The target is a redoxin domain protein from Gammaproteobacteria, and the sequence shown may be one domain of a longer chain.

Target: MNLRTRVWIAAIGLITSAGVAHALTADEAPRAPEFFATQAEQWINSPPLSLQDLEGKVVLLEFWTFGCHNCVRSIPWVKAMQERYRDDGLRVIGVHTPEFSYERSASAVRDKVRELAIRHPVMLDNDYAYWNAMGNRYWPAFYLIDRRGRVRQAWAGEIRNGSTRGREIQHQLEAILAE

The site is a largely hydrophobic patch of strand residues, including V151, A154 and W155. Around it lie an N-terminal stretch carrying L24 and P30, and a loop running from G135 to Y138.

The binder is a 70-residue minibinder with three helices.

Starting design: MKFKDLTPEQQKAVRAELKVAKKAFMKENDLTAEQQMFFGLYLYNALPELEVEDIIAKFPEILARVRAGQ

Computed backbone of the complex, before any changes:
Amino acid sequence: MNLRTRVWIAAIGLITSAGVAHALTADEAPRAPEFFATQAEQWINSPPLSLQDLEGKVVLLEFWTFGCHNCVRSIPWVKAMQERYRDDGLRVIGVHTPEFSYERSASAVRDKVRELAIRHPVMLDNDYAYWNAMGNRYWPAFYLIDRRGRVRQAWAGEIRNGSTRGREIQHQLEAILAE
Amino acid sequence: MKFKDLTPEQQKAVRAELKVAKKAFMKENDLTAEQQMFFGLYLYNALPELEVEDIIAKFPEILARVRAGQ
């Protein structure tokens, strides 16, 4: 099977919107793929979770790896969001997708989760199954998933406590929580 | 034949080709990192129900959705 179809000419509709941008609605937003990790050994701080287990919660999902400095520097912001909004229905899920071979060790990940005082669930993604299903390309990367499992916002790169970027993202998180 | 009806081996091969095609298309259209993240999500959400021969033809529609979400 290959993509060398005879149909190289796409029917391209002219789309010229007169300078009006609009936010993604729930109906326009893509669905988050289900978590593929079903074994207890693939999860830290939690039994295996599904998106059905998180129905009705807003999920802040972070792709990270423990050797990534930008990822580690973002953890304080992630913890602050969890602490601030847990009682409003926010749940944080970390997806640990390794960049280098030494990051594939489950025991090393568990040790780092303890060192960083990460208390939220972490899913091990050593085979890149979830990374690829999300189409992710960045460490760190953040996805905001609404109460019905739709991805409403996404951000690539470090988020620091006290930054303008962190405050803007926090306001978007509050808006999705209020839905 | 729809993507979802392929064998796992065939699906893997198609995903590998799509990774390359998607990257080239997004670069040609100067998408930001966040736009690229949403392009991937829309593509892979649609993928199970797409006929394999039509996948690339869907890229302009996905691009339009990504840009409309700005």

Its second helix lies across the site, with binder residues M37, F38 and L41 against the patch. Each trial makes one or more swaps in the incumbent, the best design so far. Nothing here was measured; all structures and outcomes are computer predictions.

What does V52I do to affinity for the target? It is predicted to leave it about the same. Position 52, in the binder's third helix, makes no steady target contact as valine or as the slightly larger isoleucine. The pose shifts and binder K19 gains a hydrogen bond to target N132, but the starting design remains the incumbent.

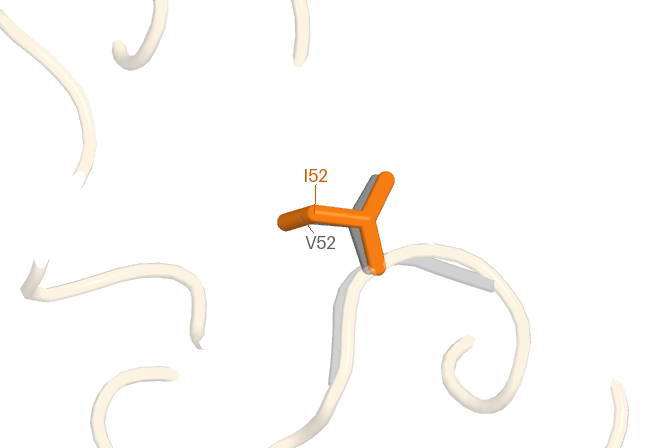
V52I, with the old binder laid onto the new pose and no target residue near enough to draw; close-ups show the old side chain in gray, the new in orange and target residues in blue. Dashes in these pictures mark polar contacts in a single prediction; the text goes by what most predictions agree on, which may be fewer bonds.

How does binding respond to G40E with A64F? It is predicted to suffer badly, and both swaps are dropped. G40, on the second helix, only grazes target M134, while A64 in the third has no steady contact. The variant cannot be placed on the target with confidence. A charged glutamate may not fit where glycine sat, or phenylalanine may disturb the binder's fold; the pair cannot tell us which.

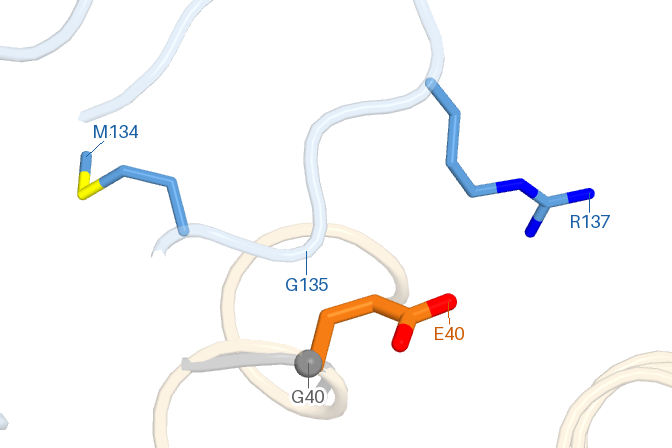
G40E beside target M134, G135 and R137.

Should we worry about F38G with I55V? Yes, predicted binding is far worse, so the incumbent stays. The binder's F38 ring rests against target L24, P30, V151, Q153 and A154, whereas I55 makes no steady contact. After the swaps, no reliable pose emerges. Glycine removes the ring and is a poor helix former, making it the likelier culprit, though it is not tested alone.

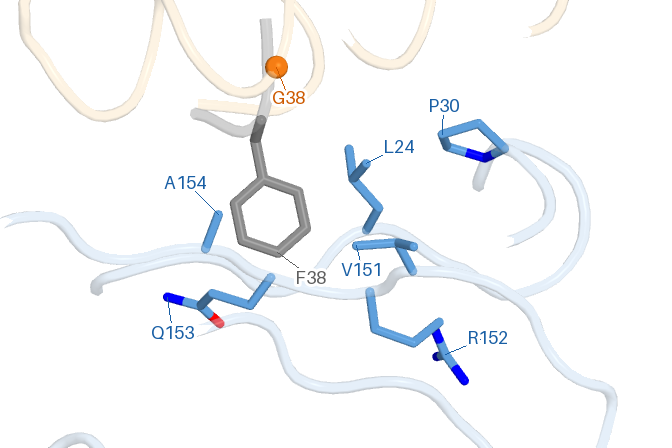
F38G among target L24, P30, V151, Q153 and A154.

Suppose E17Q and E53H were present: would this be a poorer binder? No, it should be about as good as before. These positions, in the first and third helices, have no steady target contact before or after. The pose moves, but losing these negative charges seems to matter little. Neither swap is kept.

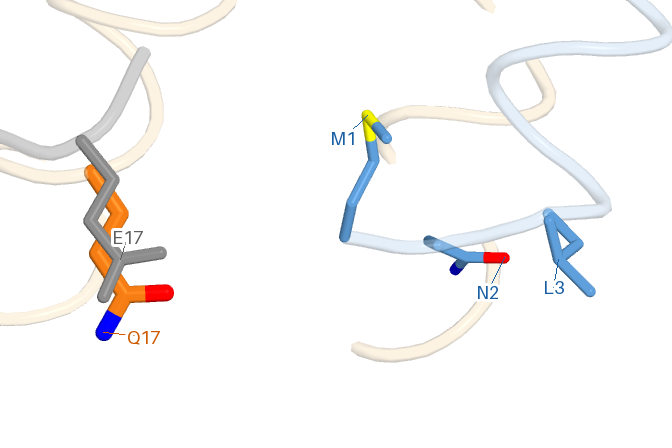
E17Q near target M1, N2 and L3.

Should A33W with E34F bind worse than the incumbent? No, the prediction is about level. Near the start of the second helix, A33 touches target Y138, and E34 lies against target W155 while forming a salt bridge with target R165. W33 keeps Y138, reaches R137 and A156, and hydrogen-bonds to the G135 backbone. F34 gives up the salt bridge and rests on target A154 and W155.

As the pose shifts, binder M37 trades target Y138 and A154 for G135, binder L41 gains target P33, and binder Q36 loses its hydrogen bond to Y138. Gains and losses may simply cancel, and the incumbent stays.

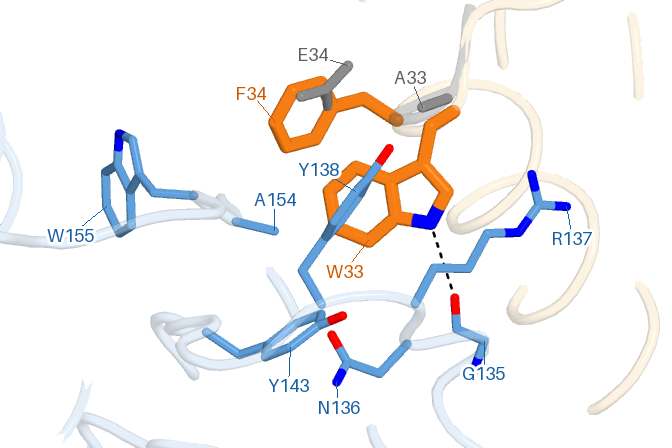
A33W and E34F near target G135, R137, Y138, A154 and W155, with the old binder laid onto the new pose.

What does E34W alone do to affinity? It sharply reduces it in the model, and is dropped. The tryptophan leaves target W155 and R165 to lie against L24 and hydrogen-bond to Q153, while binder M37 loses target A156. The missing salt bridge is an incomplete explanation, since the F34 variant also lacked it. Perhaps the larger, rigid ring system fits awkwardly here.

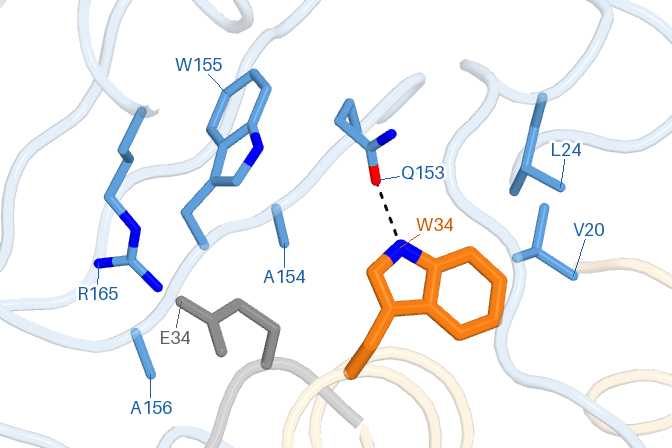
E34W with target L24, Q153, W155, A156 and R165.

How does binding respond to G69A? It is predicted to improve, and this variant becomes the incumbent. At the end of the third helix, glycine only brushes target L24, whereas alanine packs against it. The added methyl group suits a hydrophobic neighbor, and alanine's preference for helices may also steady this end of the binder.

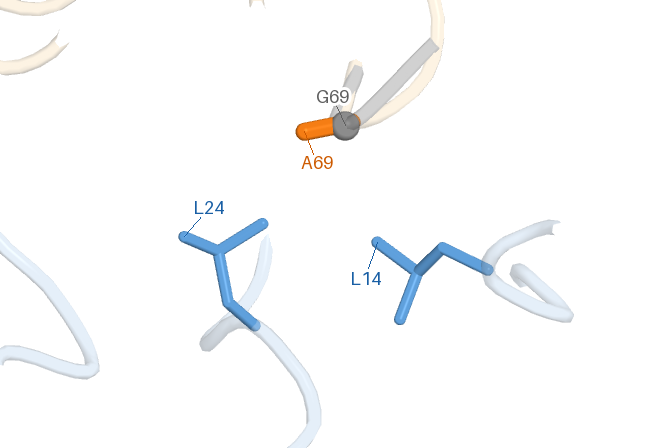
G69A with target L14 and L24, the old binder laid onto the new pose.

Is K23R with F38Y cause for concern? Yes, binding is predicted to worsen greatly, and neither swap is kept. K23, in the first helix, sits near the like charge of target R137; arginine retains that pairing and presses against it. Y38 keeps target L24 and Q153 but loses its packing on P30, V151 and A154, instead hydrogen-bonding to the A154 backbone. Binder L41 also loses target P30, and binder A69 loses L24. The hydroxyl may pull the ring out of its hydrophobic seat, although R23 could share the blame.

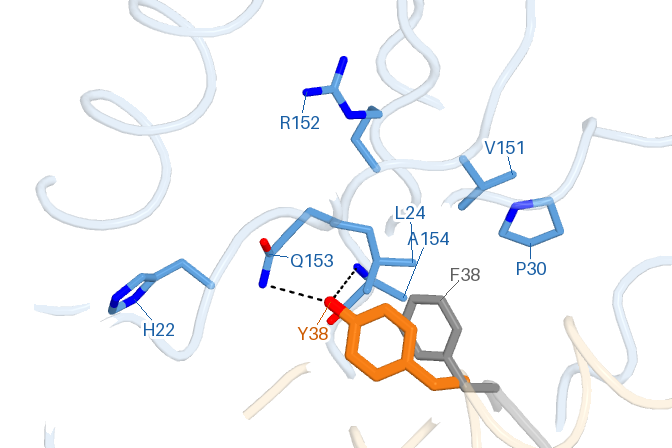
F38Y among target L24, P30, V151, Q153 and A154.

Suppose D30G and E34R were present: would the binder be poorer? No, it is predicted to be better, and both swaps carry forward. Binder position 30, in the loop before the second helix, has no steady contact either way. In the incumbent, E34 touches target W155, hydrogen-bonds to the A156 backbone and pairs with R165. R34 instead lies against target A21 and hydrogen-bonds to Q153 and the H22 backbone. Binder K23 also no longer sits close to target R137.

Arginine's long, flexible side chain may suit these polar partners, but glycine could be helping the loop turn, so neither swap gets sole credit.

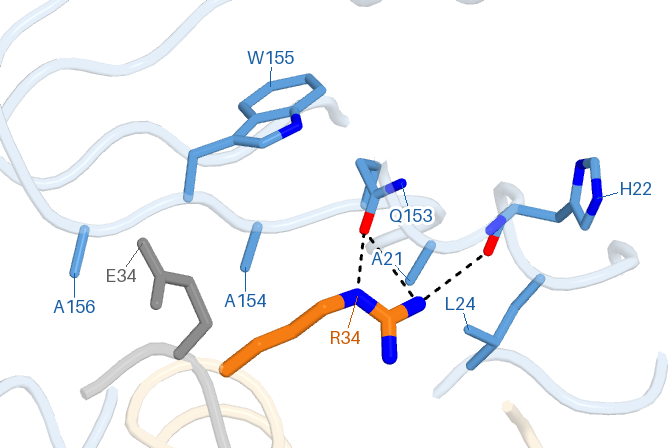
E34R with target A21, H22, Q153, W155 and A156.

Should K22Q with N45Q bind worse than the incumbent? No, it is expected to bind better, and it takes over. K22, in the first helix, has no steady contact, and Q22 just grazes target R137. On the second helix, Q45 keeps the hydrogen bond that N45 made to the target R31 backbone but gives up packing on P30 and R31. Binder R15 gains target N132, while binder Q36 loses its hydrogen bond to R137 and binder L41 loses target Y143. Removing a positive charge near R137 may help, but these contacts do not clearly explain the gain.

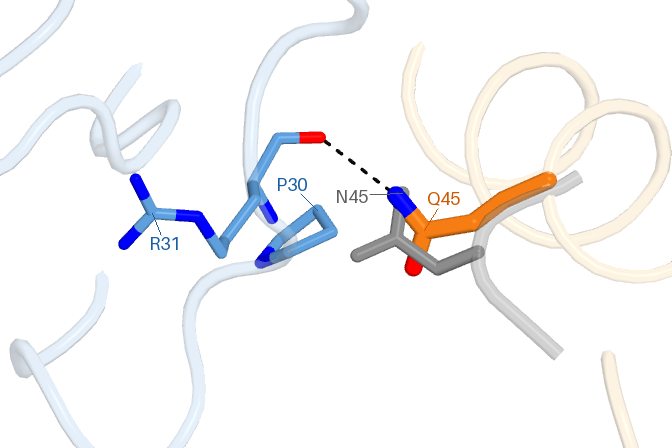
N45Q beside target P30 and R31.

What do R15M and K19M do to affinity? The model shows little change, so the incumbent stays. Both sit in the first helix. M15 touches target N132 as arginine did. Where K19 only skimmed target R137, M19 lies against N132, G135 and R137, with a backbone hydrogen bond to R137. Binder L41 regains target Y143, binder Y44 trades target G135 for P33 and A133, and binder M37 loses target A156. Extra contact along this polar rim apparently brings no net benefit.

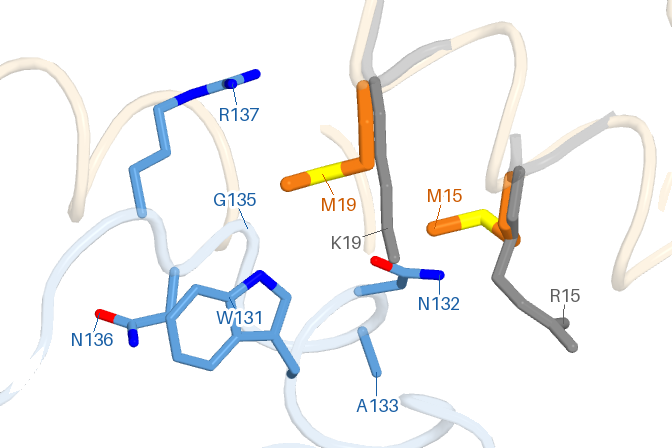
K19M and R15M near target N132, G135 and R137, with the old binder laid onto the new pose.

How does binding respond to M26Q? It is predicted to be essentially unchanged, and the swap is not kept. M26, late in the first helix, rests on target R137; the more polar glutamine only brushes Y138. Binder Q36 also loses its hydrogen bond to Y138, suggesting that neither lost contact is essential.

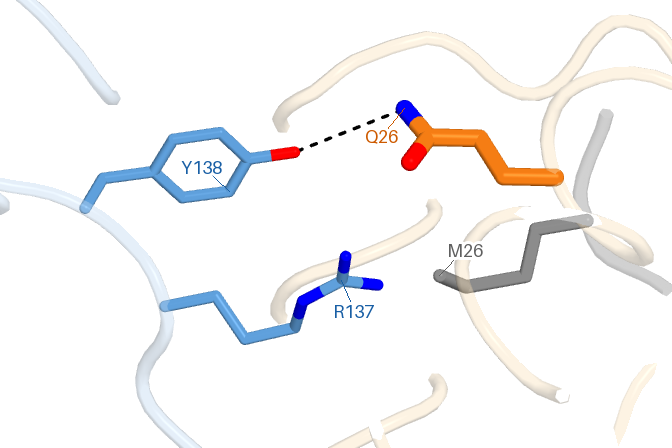
M26Q beside target R137 and Y138.

Should we worry about A33R with Y44V? No, the pair seems to leave predicted binding alone. R33 keeps alanine's contact with target Y138, adds a hydrogen bond to it and reaches A156. Farther along the second helix, the smaller V44 touches target G135 just as tyrosine did. Binder M26 loses target R137, and binder R34 loses target A21. Both swapped positions appear forgiving, but the incumbent stays.

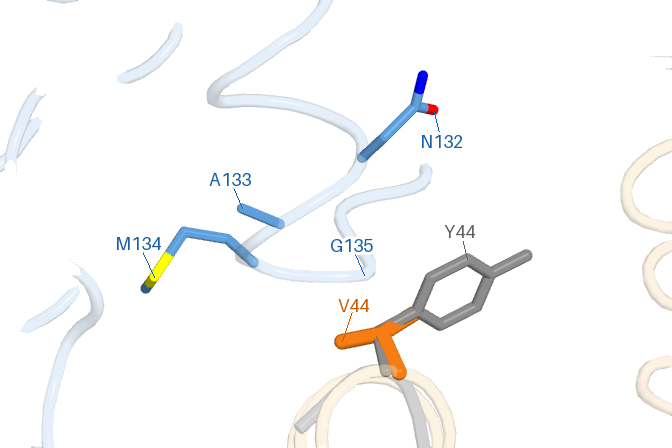
Y44V near target N132, A133, M134 and G135.

Suppose F38Y and L41A were present: would this be a poorer binder? Yes, a far poorer one by prediction, and both swaps are dropped. In the incumbent, F38 fills its hydrophobic seat while L41, a helical turn away, covers target P30, M134 and V151. The variant yields no trustworthy pose. Adding a hydroxyl to one side chain while shortening its neighbor plausibly undermines the center of the interface, though their shares cannot be separated.

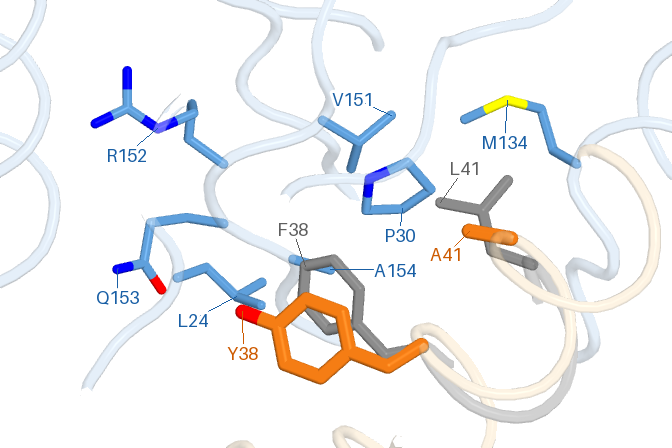
F38Y and L41A among target L24, P30, M134, V151, Q153 and A154.

Should F38L with A69M bind worse than the incumbent? Yes, it is predicted to be much worse, and is not kept. Leucine only grazes target V151 and A154, losing the ring's contacts with L24, P30 and Q153. The pose shifts, and M69 lies against target A29 and P30, where alanine had touched L24. Hydrophobicity alone may be insufficient at position 38, although the longer methionine could also be displacing the binder.

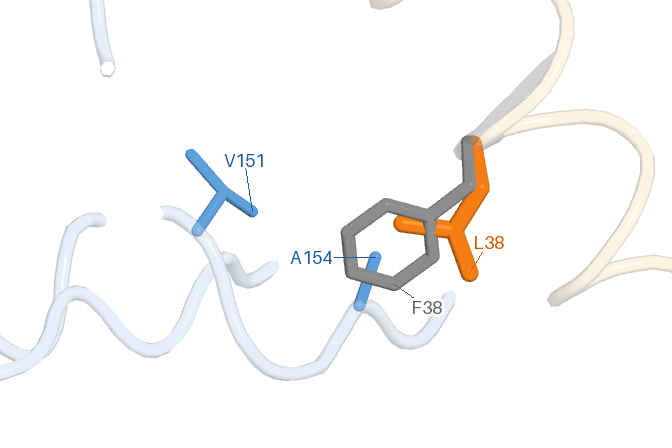
F38L near target V151 and A154, with the old binder laid onto the new pose.

The best design overall carries K22Q, D30G, E34R, N45Q and G69A. It is predicted to bind far better than the start, with a confidently modelled interface.

Final design: MKFKDLTPEQQKAVRAELKVAQKAFMKENGLTARQQMFFGLYLYQALPELEVEDIIAKFPEILARVRAAQ

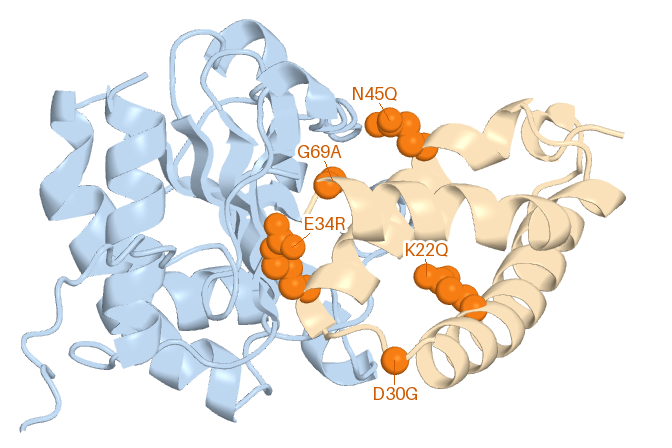
The final complex, with the target in pale blue, the binder in pale orange and side chains that differ from the start as orange spheres.

For this target, the predictions favor a helix with a hydrophobic center. Keep binder F38 against target L24, P30, V151, Q153 and A154, flanked by M37 on target Y138, Y143 and A154 to A156, and L41 on target P30, M134 and V151. Every variant replacing F38 fares far worse, though each carries a second swap. M37 is never varied, so its case rests on contacts alone.

Around that center, the favored design uses polar groups to reach the target's backbone: binder R34 to H22, Y42 to E28 and Q45 to R31. R34 arrives together with G30, and Q45 with Q22, so their individual value is uncertain. The clearest single gain is a small alanine at binder position 69, against target L24.

Binder positions 15, 19, 26, 33 and 44 look tolerant of the swaps tried. The predictions argue against tryptophan at 34, glycine, tyrosine or leucine at 38, and the combination of G40E with A64F.